# Design review: a minibinder for a nucleoside diphosphate kinase regulator

This site on a nucleoside diphosphate kinase regulator from Bacteroidota poses a problem of mixed chemistry. Aromatic rings, prolines and aliphatic side chains lie among charged groups and exposed backbone, so a binder has to cover nonpolar surface without stranding polar atoms.

Target sequence: MRTQLQITNLDYQRLFNLINSVRDTMKDDLHNIETLEQEIDRAKRIEPRKIGPDFVTMNSEVEVIDLASGRVMTFKLVYPQDADFKNNRLSVLSPLGSALIGYREGDEVEFRVPAGTKKVKITRILFQPEAKGEYAL

Starting binder, 89 residues: SELEQYLIFDMNERGRELLKIAIRAYLEEGIKSVEDAKRYARRVLDELGIEDEEERRELIELFEDIYKYMLNTVKVMPSIVEAFREYLE

A model of the two together, with the target as the first chain:
Amino acid sequence: MRTQLQITNLDYQRLFNLINSVRDTMKDDLHNIETLEQEIDRAKRIEPRKIGPDFVTMNSEVEVIDLASGRVMTFKLVYPQDADFKNNRLSVLSPLGSALIGYREGDEVEFRVPAGTKKVKITRILFQPEAKGEYAL
Amino acid sequence: SELEQYLIFDMNERGRELLKIAIRAYLEEGIKSVEDAKRYARRVLDELGIEDEEERRELIELFEDIYKYMLNTVKVMPSIVEAFREYLE
Repeated sequence: MRTQLQITNLDYQRLFNLINSVRDTMKDDLHNIETLEQEIDRAKRIEPRKIGPDFVTMNSEVEVIDLASGRVMTFKLVYPQDADFKNNRLSVLSPLGSALIGYREGDEVEFRVPAGTKKVKITRILFQPEAKGEYAL
Repeated sequence: SELEQYLIFDMNERGRELLKIAIRAYLEEGIKSVEDAKRYARRVLDELGIEDEEERRELIELFEDIYKYMLNTVKVMPSIVEAFREYLE
């Protein structure tokens, strides 16, 4: 079953600008960035006030489970300038981060890692800015 | 480790060893290209006595994959470099 991605108009514009700004500096393997670009281009763009609370948006706090190990991880999905390894703030341009944006609670997603792919399931959205009335974060 | 948790994949012993080589190439050796990193990795394999041609080819292919993955992660999350020295011990 294919999930229709939903991305807010604000997140789309910021992600579009971000991808364009990094294209020239990322020389080697850009696979996840190219995939992200294609996904946001085909996603349903929606007003921040109208997106359902079960979609992963920028600055959402998300819980995932690694389907191979059963390990549960929690992080905030952020733009690269806000990324912070020690405080679990995951860059949207990372392989995992780029695989999550616009997907829905309950969805399973895949991303490339060395020697293969990993699959995780989005188990909970712990915080979504739009669900709390924060439409310009 | 926190670095492995953030990368969210289980690495076996071989993968962890190659990641350490990639990190040393990045932090300690002044290496700036994939090809130079592979040359460095080949020297490390020589020091470890790994002589089988098929095994060497497989390890260098995996190393290249890991090194590019590490470089891309640094590009999109520079703060991860703070964890590199800790990972080397």

All structures and effects on binding here come from computation, with no experimental measurement behind them.

At the start, binder helices 1 and 5 meet target F85, while helix 4 reaches target M26, L93, P95 and P114. Each trial edits the running best, initially this starting binder.

## Trial 1: N72D, K75E, I80R

Scoring N72D, K75E and I80R together suggests far poorer binding. Beforehand, binder N72 in helix 4 grazes target M26 and D29, K75 rests against target M26, and I80 in helix 5 meets target F85. The variant cannot be placed reliably. Added negative charge near the target's D28 and D29 could be repulsive, but no edit can be blamed individually.

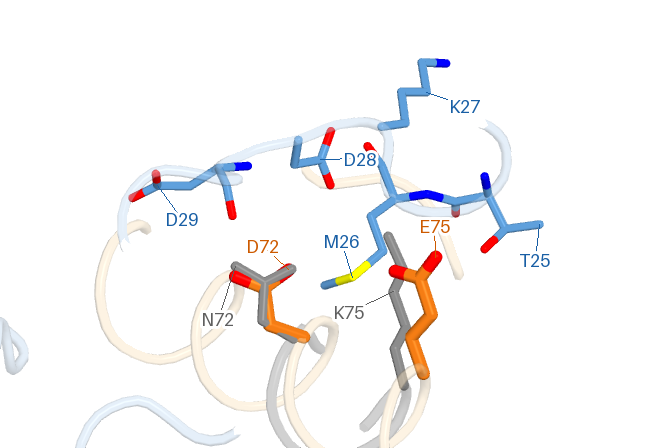
N72D and K75E near target M26, K27, D28 and D29, with the variant laid onto the earlier pose, old side chains gray, new ones orange and target residues blue. Each close-up shows one of several predicted models, with close polar atoms joined by dashes; some don't hold up in repeat predictions, and the text doesn't count them.

## Trial 2: T73V

T73V is predicted to bind more strongly than the running best. The threonine in binder helix 4 has no consistent target contact, whereas valine reaches target P95, and binder M77 gains target L90. Replacing a hydroxyl with a methyl keeps the branched shape and plausibly suits the nonpolar proline ring. T73V carries forward.

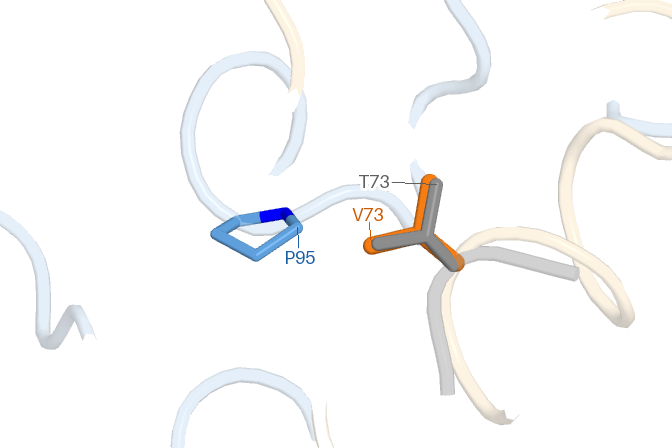
T73V beside target P95.

## Trial 3: L62F, Y69R, I80Y

Against the running best, the combination of L62F, Y69R and I80Y likely loses heavily on binding. In binder helix 4, L62 only brushes target P114 and A115, but Y69 lies against target P95, V113 and P114. Binder I80 contacts target F85. The variant's position is too uncertain to assign new contacts. A charge in the tyrosine's nonpolar seat is one possible cause, and the enlarged side chains are another.

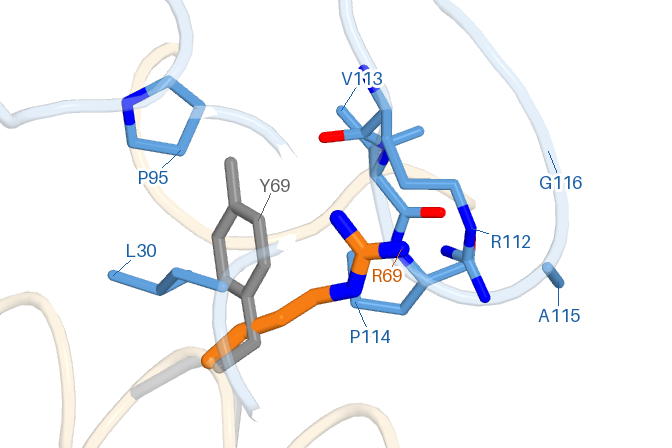
Y69R near target P95, V113 and P114, with the variant laid onto the earlier pose.

## Trial 4: V76L

Computationally, the binder carrying V76L compares unfavorably with the running best. Binder V76, in helix 4, touches target M26, L93 and S94, and its backbone hydrogen-bonds to target S91. Leucine retains only M26 and L93, and binder V73 loses target P95. The longer side chain may hold the backbone too far from its partner.

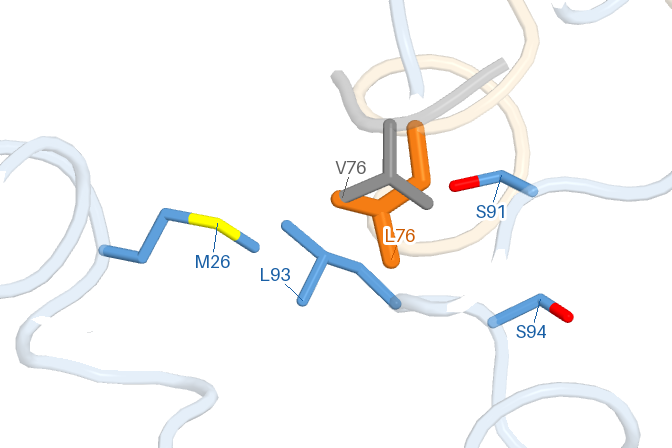
V76L among target M26, S91, L93 and S94.

## Trial 5: F9E, K75L, S79Y

Introduce F9E, K75L and S79Y, and the prediction is a steep decline in binding. In the running best, binder loop residue F9 skims target K118, K75 meets target M26, and S79 in helix 5 hydrogen-bonds to the backbone of target F85. No dependable binding position emerges for the variant. Glutamate could clash electrostatically with target D66, and tyrosine may be too long to replace serine, but these effects cannot be separated.

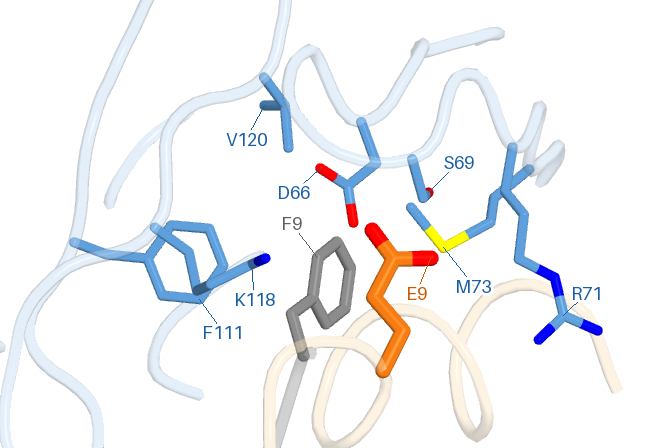
F9E near target D66, M73, F111 and K118, with the variant laid onto the earlier pose.

## Trial 6: D65W

Scoring D65W suggests much poorer binding. Binder D65, in helix 4, forms a salt bridge with target R112, hydrogen-bonds to the backbone of target A115 and touches target P114. Tryptophan keeps only the proline contact. Binder Y69 gains target L30, while V73 loses target P95. Nonpolar bulk appears to be a poor exchange for a carboxylate with polar partners.

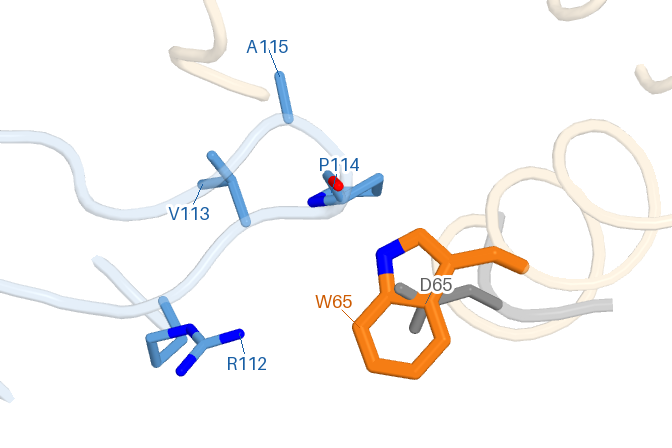
D65W beside target R112, P114 and A115.

## Trial 7: E2R, I8F, I80V

With E2R, I8F and I80V together, predicted binding is stronger than for the running best. In binder helix 1, E2 only grazes target F85, whereas arginine lies along target F85 and K86 and hydrogen-bonds to the F85 backbone and N88. Neither residue at binder position 8 makes a consistent contact here, and V80 preserves the contact with target F85.

Binder L3 also gains target F85, Y6 trades target L90 for M73 and a hydrogen bond to the T74 backbone, and V73 loses target P95. Arginine's reach and hydrogen-bond donors offer a plausible explanation, but the credit belongs to the set. All three edits carry forward.

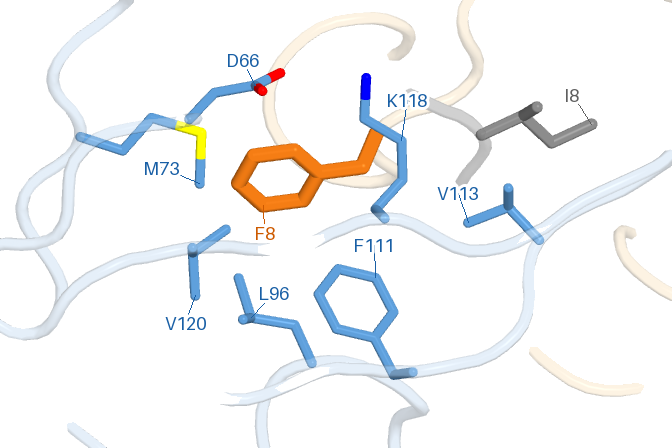
I8F with target M73, L96, F111 and V113.

## Trial 8: V80Y

Against the running best, V80Y likely loses by a wide margin on binding. Both residues touch target F85 from binder helix 5. With tyrosine, however, binder S79 loses its hydrogen bond to the F85 backbone and K75 loses a salt bridge with target D29, although M77 gains target S94. The ring probably displaces its neighbors in a space that accommodates valine or isoleucine.

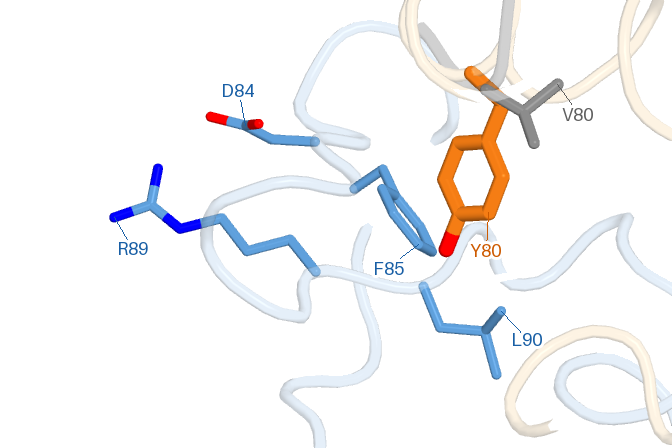
V80Y near target D84, F85 and L90.

## Trial 9: M77S

In the calculations, the binder carrying M77S binds less well than the running best. Binder M77, in the loop between helices 4 and 5, spans target A83, F85, L90 and S91. Serine merely brushes A83. Binder Y6 shifts toward target L90 and gives up target M73, T74 and F75. Methionine's flexible, nonpolar chain seems to fill space that serine leaves empty.

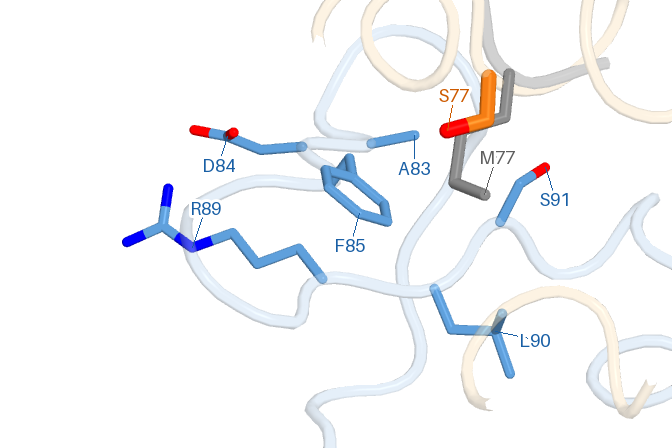
M77S among target A83, F85, L90 and S91.

## Trial 10: R2F

Introduce R2F and the expected result is a decline in binding. Phenylalanine at this binder position still lies against target F85 and K86, but cannot form arginine's hydrogen bonds to the F85 backbone and N88. A new salt bridge between binder E86 and target K86 evidently does not compensate. This suggests that arginine's polar end matters beyond simply covering surface.

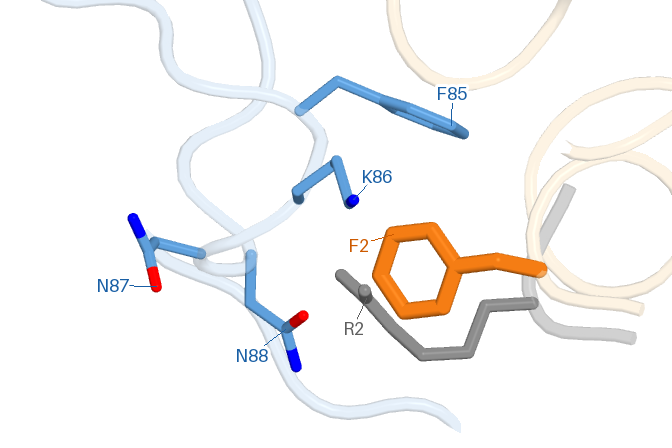
R2F beside target F85, K86 and N88.

## Trial 11: G15Q

Scoring G15Q suggests better binding. Glycine in binder helix 2 has no consistent target contact, and glutamine only skims target P114 and A115. Elsewhere, binder F8 gains target P114, and K68 gains target K27 and a salt bridge with D28. Binder Y6 loses target T74 and F75, and D65 loses target P114.

The direct contact explains little. Glutamine favors helices more than glycine does, so it may steady the binder or adjust its seating. G15Q carries forward.

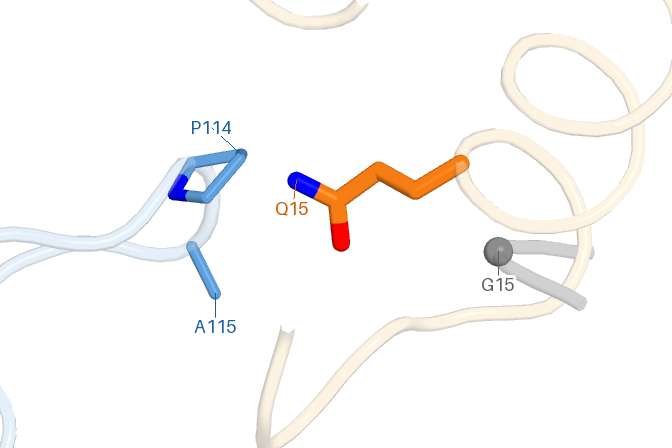
G15Q near target P114 and A115.

## Trial 12: V76L

V76L, applied to the updated running best, is predicted to bind far more weakly. Leucine again keeps target M26 and L93 but forfeits the backbone hydrogen bond to target S91. Binder K68 and L71 also lose their hold on the target's K27 and D28 loop, despite new contacts from binder Q5 and Y6. Losing the same bond in both backgrounds supports a tight size limit here.

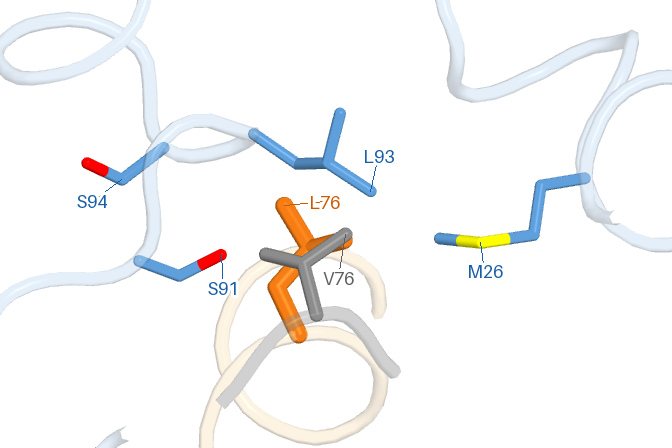
V76L with target M26, S91, L93 and S94.

## Trial 13: Y69V

Against the running best, Y69V likely loses badly on binding. The binder's tyrosine covers target P95, V113 and P114, while valine reaches only P114. Binder F9 also loses target F111 and V113, and L7 loses target F85. Valine is nonpolar but apparently too short to span this patch.

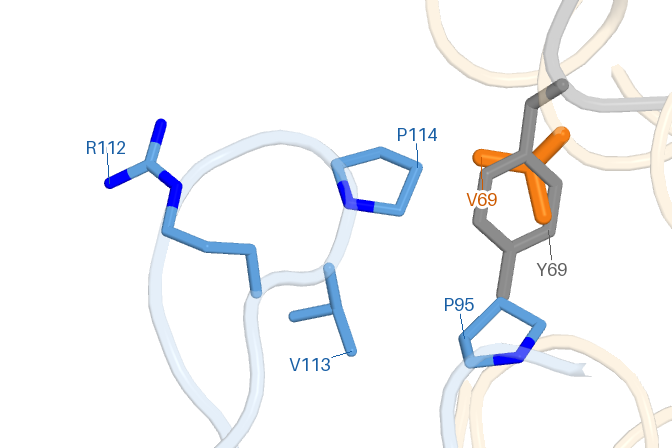
Y69V beside target P95, V113 and P114.

## Trial 14: S79E

Computationally, the binder carrying S79E fares far worse than the running best. Binder S79 sits against target D84 and hydrogen-bonds to the F85 backbone. Glutamate loses both interactions and touches target A83 instead, while binder F8 and K68 lose their target contacts. A longer, negatively charged side chain probably fits poorly beside the aspartate and misses the backbone that serine reaches.

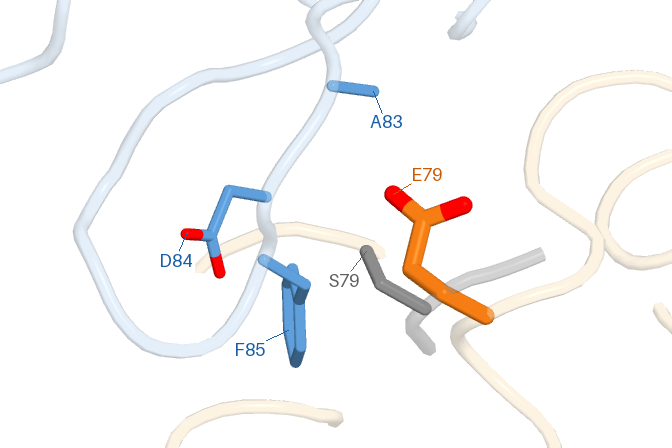
S79E near target A83, D84 and F85.

## Trial 15: Y69M

Introduce Y69M and modelled binding drops sharply. Methionine reaches target P95 and P114 but misses V113. Binder D65 regains target P114, while F8 and K68 lose their contacts. Since valine also falls short, neither hydrophobicity nor added length appears sufficient. Tyrosine's broad, rigid ring probably suits the proline surfaces better.

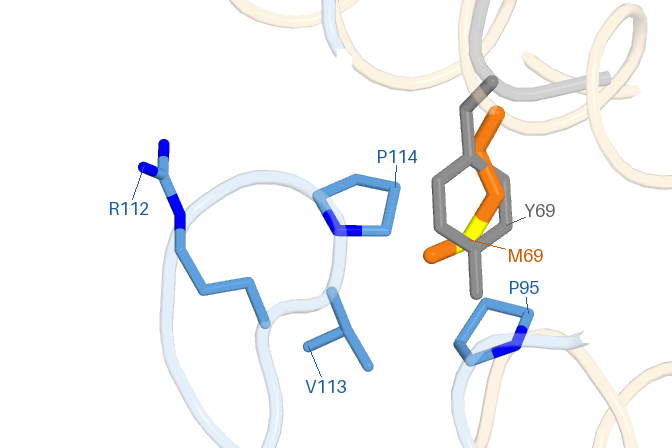
Y69M beside target P95, V113 and P114.

## Trial 16: F8L

Scoring F8L suggests much poorer binding. Binder F8 now rests against target P114, whereas leucine only grazes target V113. Binder L7 loses target F85 and K68 leaves target K27 and D28, though D65 and V76 gain contacts. Such scattered changes suggest that the ring helps set the binder's overall seating.

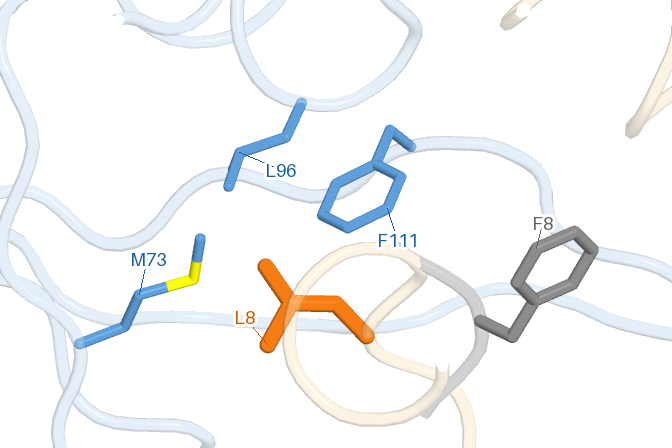
F8L with target M73, L96 and F111, with the old binder laid onto the new pose.

## Trial 17: L7N

L7N is predicted to bind far more weakly than the running best. Leucine in binder helix 1 lies against target F85, which asparagine scarcely reaches. Binder F8 and K68 again lose their contacts. A polar amide is probably a poor partner for the phenyl ring, and asparagine may also destabilize the helix.

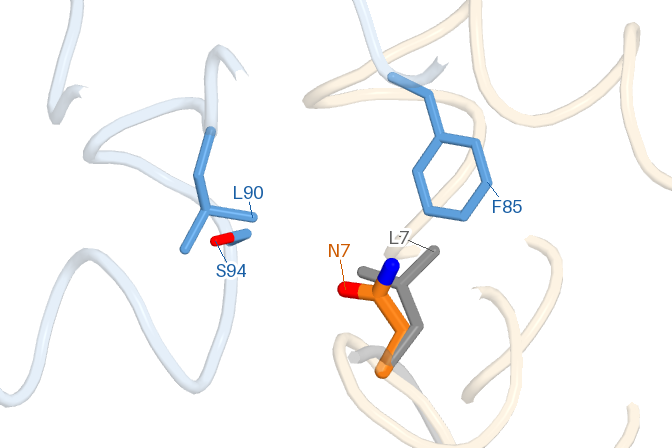
L7N near target F85, L90 and S94.

## Trial 18: K75S

Against the running best, K75S likely ties on binding. The binder's lysine touches target T25, and serine touches target M26 instead. Binder K68, L71 and N72 lose interactions with target K27 at no evident cost, suggesting some tolerance along this edge. The running best keeps K75.

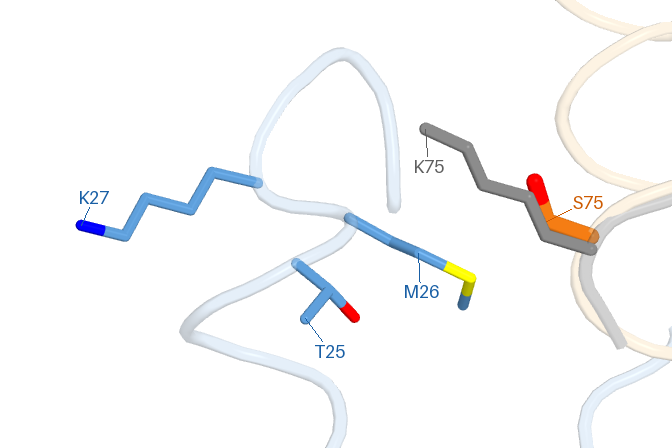
K75S beside target T25, M26 and K27.

## The final design

The overall best is the design from trial 11, carrying E2R, I8F, G15Q, T73V and I80V. It is predicted to bind far better than the start, with a confidently modelled interface.

Final sequence: SRLEQYLFFDMNERQRELLKIAIRAYLEEGIKSVEDAKRYARRVLDELGIEDEEERRELIELFEDIYKYMLNVVKVMPSVVEAFREYLE

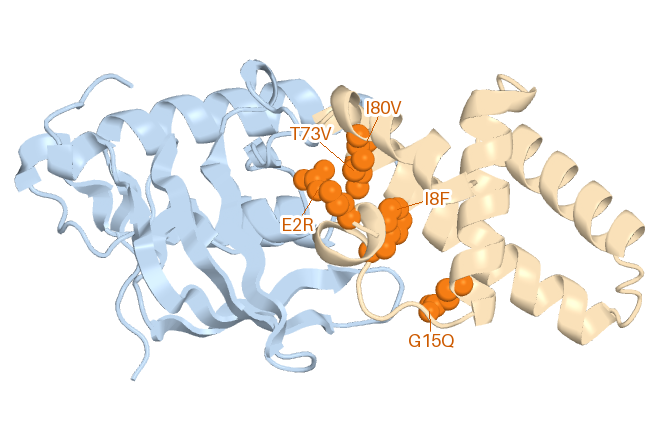
The whole final complex, with the target pale blue, the binder pale orange and side chains that differ from the start as orange spheres.

## What this target wants

Around target F85, the predictions favor nonpolar side chains of suitable size: leucine at binder position 7, methionine at 77 and compact valine at 80. They also favor hydrogen-bonding side chains for this loop, namely arginine at binder position 2 and serine at 79.

Near target P114, they favor aromatic rings at binder positions 8 and 69, with Y69 also spanning target P95 and V113. Binder V76 appears small enough to let its backbone reach target S91. Binder D65, V73 and Q15 are worth retaining, although the final contacts do not explain their value, and position 75 accepts either lysine or serine.

In the binder, the predictions argue against extra bulk at 65, 76 and 80, glutamate at 79, small polar residues at 7 and 77, and giving up the ring at 8 or 69. Added nonpolar bulk is disfavored wherever it costs a hydrogen bond to this target.